The target is a WYL domain-containing protein from Enterobacteriaceae.

Target sequence: MQAPDHRRIHFLHHGHHQSGVAPYRLICLEGEWYLAAVTGERIQVFTLSAITDVVMTIGGFTRSSHIRRIFEDPRFIQALPHFQYISRLIRE

Starting minibinder sequence: MPRRRRVRLYRTYVRDDEGDVYEVVIESPAGAPLTPRQVEALAKIAVALHRSGIPPRNVVIRRVA

Predicted structure:
Amino acid sequence: MQAPDHRRIHFLHHGHHQSGVAPYRLICLEGEWYLAAVTGERIQVFTLSAITDVVMTIGGFTRSSHIRRIFEDPRFIQALPHFQYISRLIRE
Amino acid sequence: MPRRRRVRLYRTYVRDDEGDVYEVVIESPAGAPLTPRQVEALAKIAVALHRSGIPPRNVVIRRVA
């Protein structure tokens, strides 16, 4: 059972609304910050420099251990500077 | 503390959706300085992670009110 206050967030990324984002990790690599997150059933990575207007929302989520392991994989971390986006998280 | 590591420190305060106030200290490795907007965004996300029991790396969070 996860902590009861797993909150989704809302923000603008490159000026576009991103709603229902489940945050998993903040990663700083080579002077750049990234948010590794899940929206719907997709894995997404957002560059901090493009994020504005962050708001915590009342929608909760349950963290997936599969997704957590993806975000902790050294290969994922090493790919972040070249990451454009992960196209989908479909299922475990 | 690693001697060869160059970092920038940012301090800000975040009020969450329940009215709690957190002091957030961000240790950002060398690179382009974060703008005030970036610091605010980072701190809010870090508080959301902190409340979920997921301690963000390079960020120290303390509830102050």

All structures and effects described here were computed from a structural model, and are plausible predictions that remain unverified.

## Design 1: I26W and S52L

In the starting binder, I26 on the second strand lay against target W33, while the loop residue S52 hydrogen-bonded to target H6. Enlarging both gave a predicted loss, and the starting design remained the parent. W26 still met target W33, and L52 touched target H6 and R63 but made no hydrogen bond. Losing that bond may have mattered, although the two mutations were not separated.

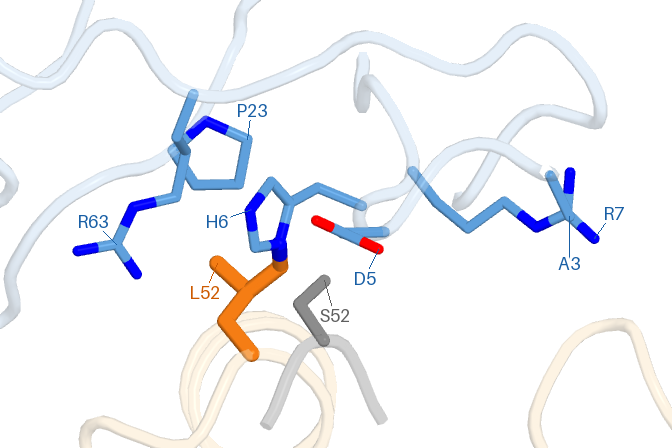
S52L near target H6 and R63, with the old side chain in gray, the new one in orange and target residues in blue. The close-ups each come from a single predicted structure, whose polar contacts are dashed; some don't hold up in repeat predictions, and the text doesn't count them.

## Design 2: E18Y and L49W

Both mutations fell in binder loops. E18 formed a salt bridge with target R7 while lying near the like-charged D5, and L49 covered the target stretch from P23 to L26. The design came out behind in the prediction and was dropped. Y18 rested on target A3, P4 and R7. W49 made a hydrogen bond through its backbone to target H6 but kept only P23 of the original stretch, suggesting that a rigid indole fitted this surface poorly.

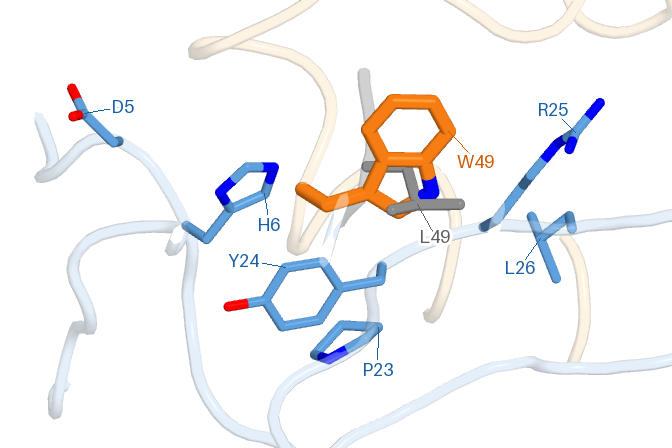
L49W with target H6 and the stretch from P23 to L26.

## Design 3: E18R and I45L

E18R reversed the charge beside target D5 and R7. I45L reshaped a side chain on the binder's helix that touched target L26, L35, I51 and V54. Predicted affinity rose, and this design became the parent. R18 only grazed target Q2 and D5, while L45 retained target L26 and V54. Relief of repulsion from D5 may have helped, but the sparser contacts offered no clear explanation.

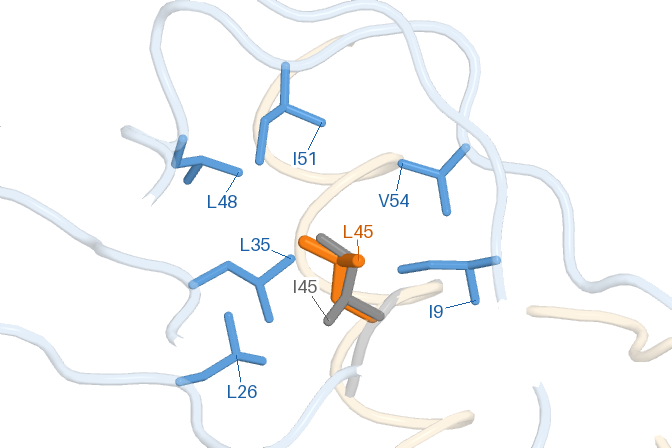
I45L among target L26, L35, I51 and V54.

## Design 4: S28M and R51I

S28, on the binder's second strand, hydrogen-bonded to target W33. The loop residue R51 held target D5 by a salt bridge and a backbone hydrogen bond, touched M56 and lay near the like-charged R7. With both made hydrophobic, the design was a poorer predicted binder and was set aside. M28 lay against target W33 and I51 against target R7, nonpolar contacts that apparently did not repay the polar ones given up.

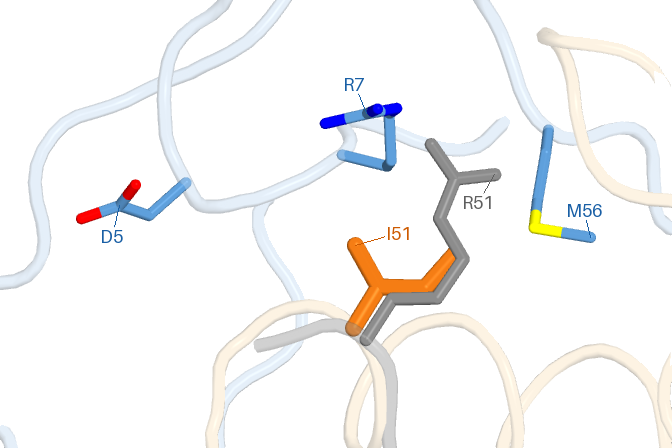
R51I beside target D5, R7 and M56.

## Design 5: Q38E and V59D

Acidic residues replaced the binder's helical Q38, which touched target L48, and V59 on its third strand, which touched target W33. The pair was predicted to be damaging, so the parent stood. E38 reached target L48 and S49, but D59 found no lasting partner, and binder S28 lost its packing against W33. A carboxylate was probably a poor substitute for valine beside an aromatic ring.

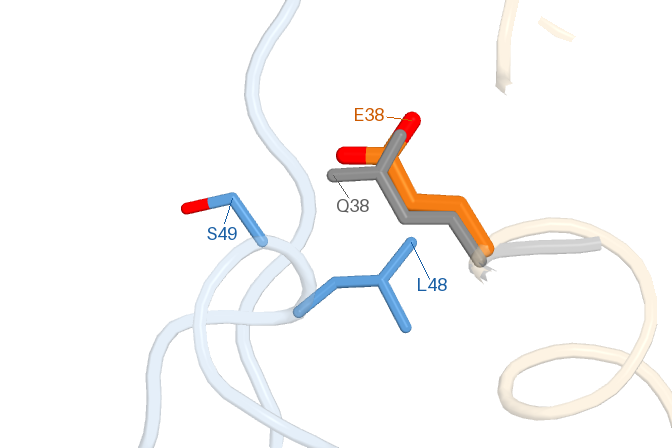
Q38E next to target L48 and S49.

## Design 6: V47I and S52W

V47 on the binder's helix only brushed target M56, and S52 made its hydrogen bond to target H6. Predicted affinity fell when both were enlarged, and neither mutation was kept. I47 remained at the margin of M56. W52 spread across target H6, P23, Y24, F61 and R63 without the hydrogen bond, so a wider footprint was no guarantee of a better design.

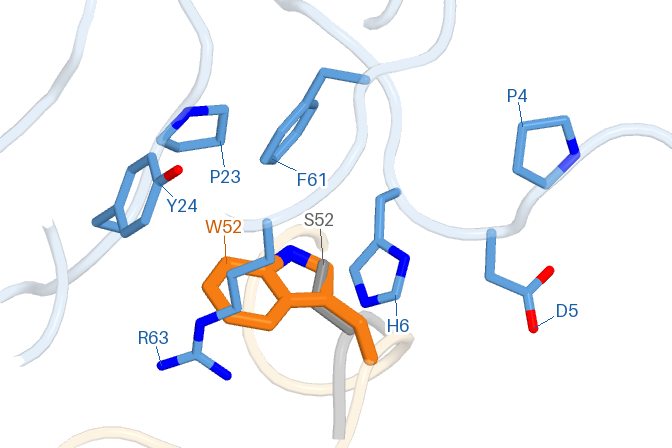
S52W with target H6, P23, Y24, F61 and R63.

## Design 7: S28N and L45I

S28N altered the binder's hydrogen-bonding partner for target W33, and L45I restored the starting residue where leucine touched target L26 and V54. The prediction was essentially unchanged, and the parent was retained. N28 preserved the hydrogen bond, while I45 regained target L35 and I51. Either isomer seemed to suit this hydrophobic patch, which hinted, without proving it, that E18R had contributed to the gain in design 3.

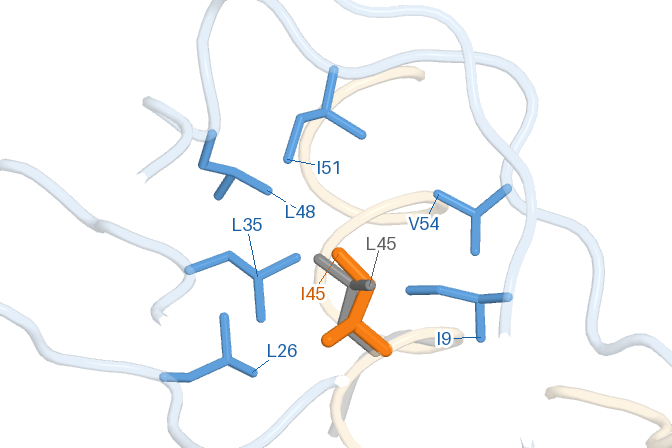
L45I among target L26, L35, I51 and V54.

## Design 8: L45Y and S52I

Tyrosine replaced binder L45, which sat against target L26 and V54, and isoleucine replaced S52 at target H6. The result was a large predicted loss, and the design was discarded. Neither new side chain could be placed reliably. A bulky phenol may have overfilled the aliphatic patch, but there were no dependable contacts from which to assign a cause.

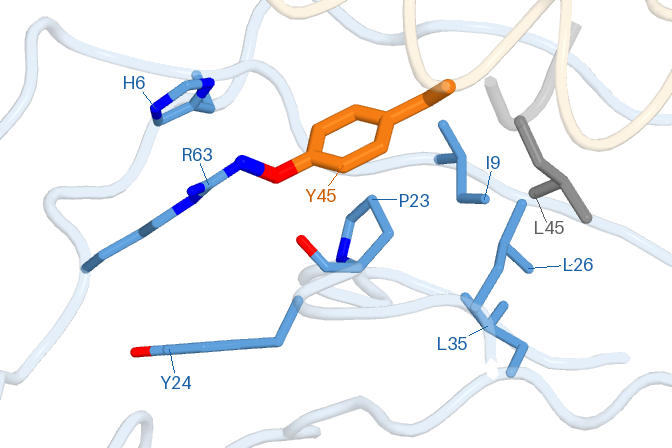
L45Y with target I9, L26 and L35.

## Design 9: A32H and R51D

The binder's loop residue A32 touched target G31, while R51 paired with target D5 close to R7 and M56. The two mutations were predicted to be tolerated, with no gain to displace the parent. H32 stayed on target G31. D51 formed a salt bridge with target R7, as did binder D16. Because the target offered both charges here, new ion pairs plausibly made up for the old one.

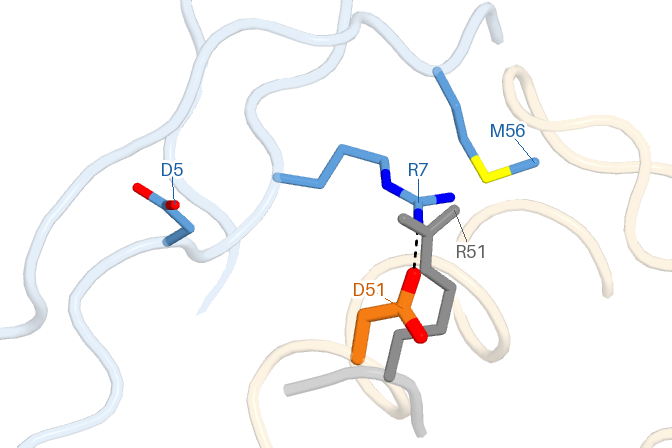
R51D beside target D5, R7 and M56.

## Design 10: L42I and P56Y

L42 on the binder's helix contacted target L26, W33 and L48, and the loop residue P56 also touched target L26. This design came out far behind the parent in the prediction and was not kept. I42 held target W33 and L48 but lost L26, Y56 made no persistent contact, and several neighboring contacts shifted. Uncovering target L26 from two sides was a likely cost, and removing proline may also have loosened the loop.

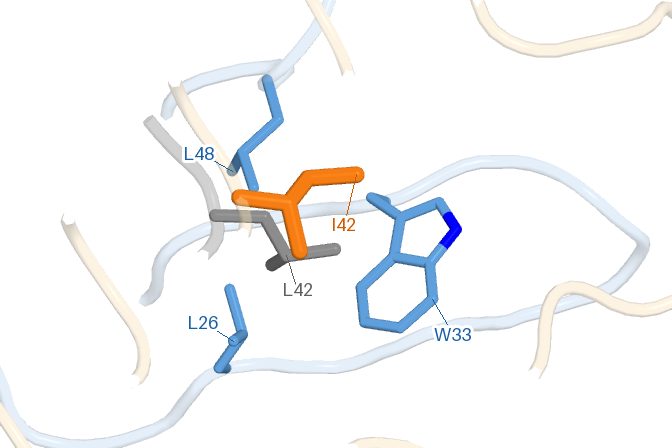
L42I with target L26, W33 and L48.

## Design 11: I26A and A46R

Both binder positions were peripheral in the parent, with I26 skimming target W33 and the helical A46 skimming target L26. Predicted affinity held about level, and the parent stayed. A26 had no regular partner, and R46 made only glancing contact with target L26. Binder R51 also let go of target D5 and M56, which suggested that those interactions were dispensable.

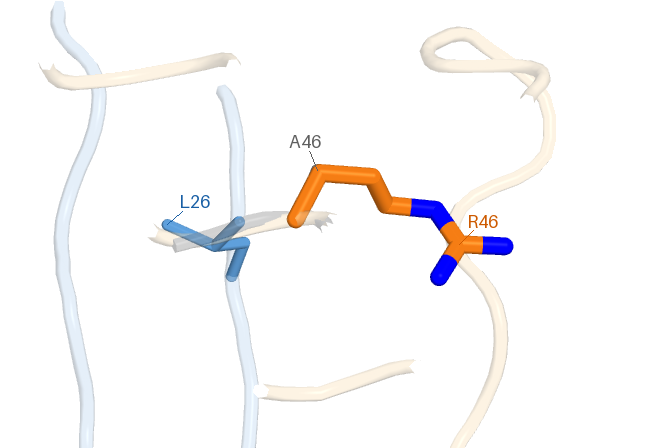
A46R near target L26.

## Design 12: K44W and S52R

K44 on the binder's helix lay against target V54, and S52 was bonded to target H6. Replacing them with tryptophan and arginine produced a much poorer predicted binder, which was dropped. The model gave no trustworthy placement for either residue, leaving the cause open. Every larger residue tried at position 52 had accompanied a loss, though always alongside a second mutation.

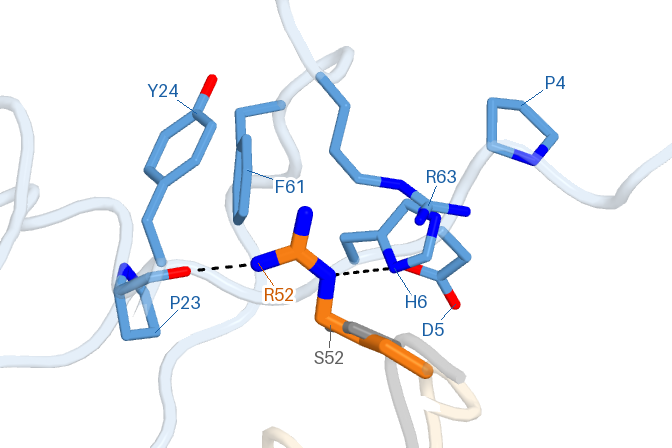
S52R with target H6, F61 and R63.

## Design 13: L49H and R51Y

Aromatic side chains replaced binder L49, which spanned target P23 to L26, and R51, the partner of target D5. Predicted affinity fell sharply, leaving the parent in place. H49 touched only target P23, and Y51 scarcely reached target P4, D5 and H6. As with tryptophan in design 2, a ring at position 49 seemed unable to follow the target strand as an aliphatic chain did.

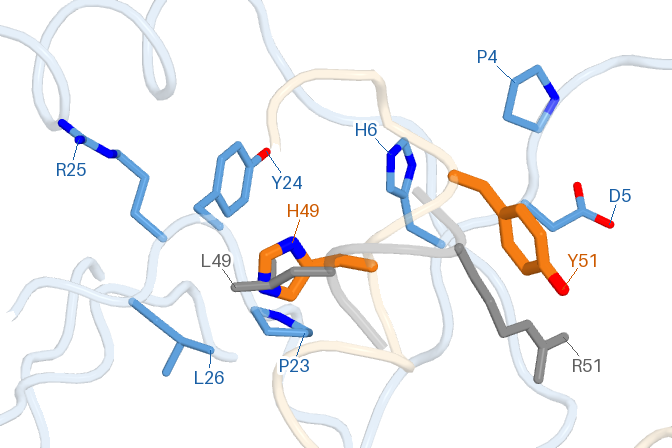
L49H and R51Y with target P4 to H6 and P23 to L26.

## Design 14: L34A and Q38L

The binder's loop residue L34 lay at the fringe of target W33 and L48, and Q38 rested on L48. Mutating them brought a predicted loss, and neither change was carried forward. A34 made no steady contact, while L38 kept target L48. Binder S28 lost both its hydrogen bond and its packing with target W33, so L34 may have supported that corner indirectly.

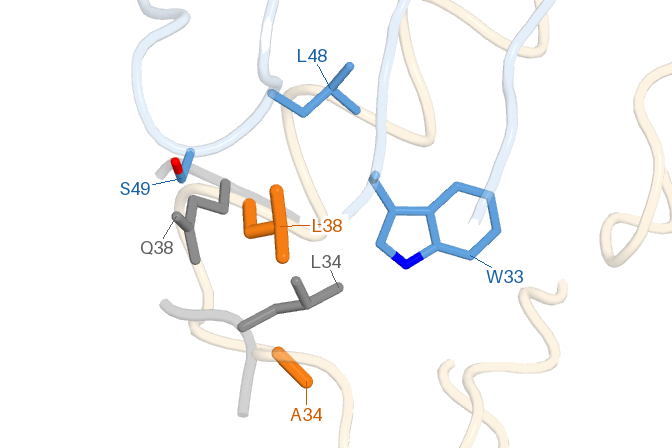
Q38L and L34A near target W33, L48 and S49.

## Design 15: D17E and L42F

D17E lengthened a binder loop residue that formed a salt bridge with target R7, and L42F enlarged the side chain facing target L26, W33 and L48. The combination was predicted to be advantageous and became the new parent. E17 lay against target I58 in place of the salt bridge. F42, unlike isoleucine, kept all of leucine's partners, and its ring may have filled the space beside W33 more fully, although its contribution was not isolated.

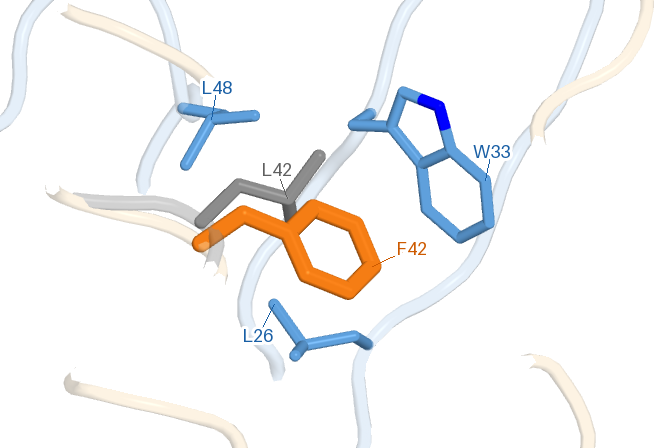
L42F with target L26, W33 and L48.

## Design 16: L49M and H50P

In the new parent, L49 touched target P23, Y24 and L26, while its loop neighbor H50 had no stable contact. The design came out ahead in the prediction and took over as parent. M49 covered the whole target stretch from P23 to L26, and P50 settled against target H6, F61 and R63. Binder D16 also gained a salt bridge to target R7, and L45 reached target I9. Flexible methionine probably followed the strand well while proline steadied the loop, but neither could be credited alone.

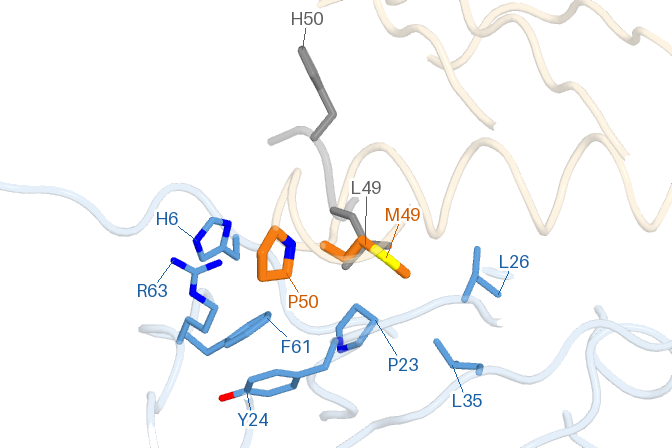
L49M and H50P with target H6, P23, Y24, L26, F61 and R63.

## Design 17: F42A and P50V

F42A removed the binder's ring from target L26, W33 and L48, and P50V replaced the proline lying on target H6, F61 and R63. Together they were predicted to be severely damaging and were rejected. A42 reached only target L48, V50 had no lasting contact, and binder D16 and A48 lost their bonds to target R7. Stripping two packing sites at once probably unsettled the wider interface.

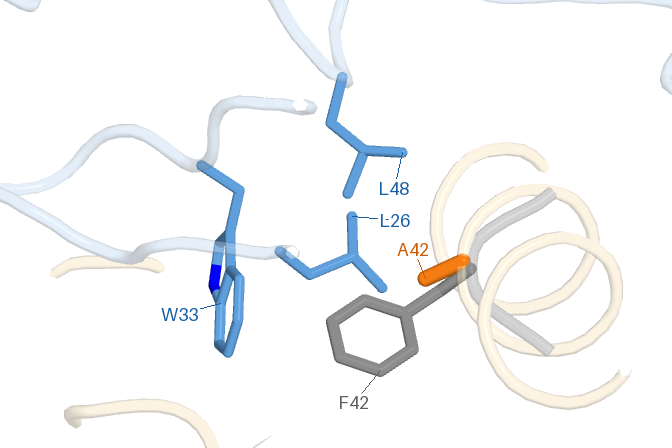
F42A with target L26, W33 and L48.

## What the predictions favored

Design 16 was the best overall and a far better predicted binder than the start, with a confidently modelled interface. It carried D17E, E18R, L42F, I45L, L49M and H50P.

Final sequence: MPRRRRVRLYRTYVRDERGDVYEVVIESPAGAPLTPRQVEAFAKLAVAMPRSGIPPRNVVIRRVA

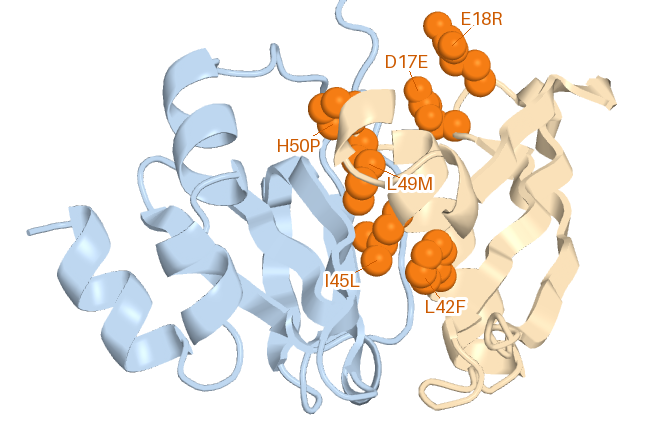
The final complex, with the target in pale blue, the binder in pale orange and side chains that differ from the start as orange spheres.

The predictions favored a hydrophobic center built around target L26. On the binder, this meant phenylalanine or leucine at position 42 against target W33 and L48, leucine or isoleucine at 45, and methionine or leucine at 49 along target P23 to L26. Proline at 50 extended the packing to target H6, F61 and R63.

At the edges, they favored a small hydrogen-bonding residue at binder position 28 for target W33, and serine at 52, which bonded to target R63 in the final model. Acidic residues at 16 and 17 paired with target R7, while position 51 tolerated either charge.

Since mutations came in pairs, the warnings were provisional. The predictions argued against rings at binder positions 45 and 49, alanine or isoleucine at 42, larger residues at 52, and changes that withdrew packing from target L26 or W33.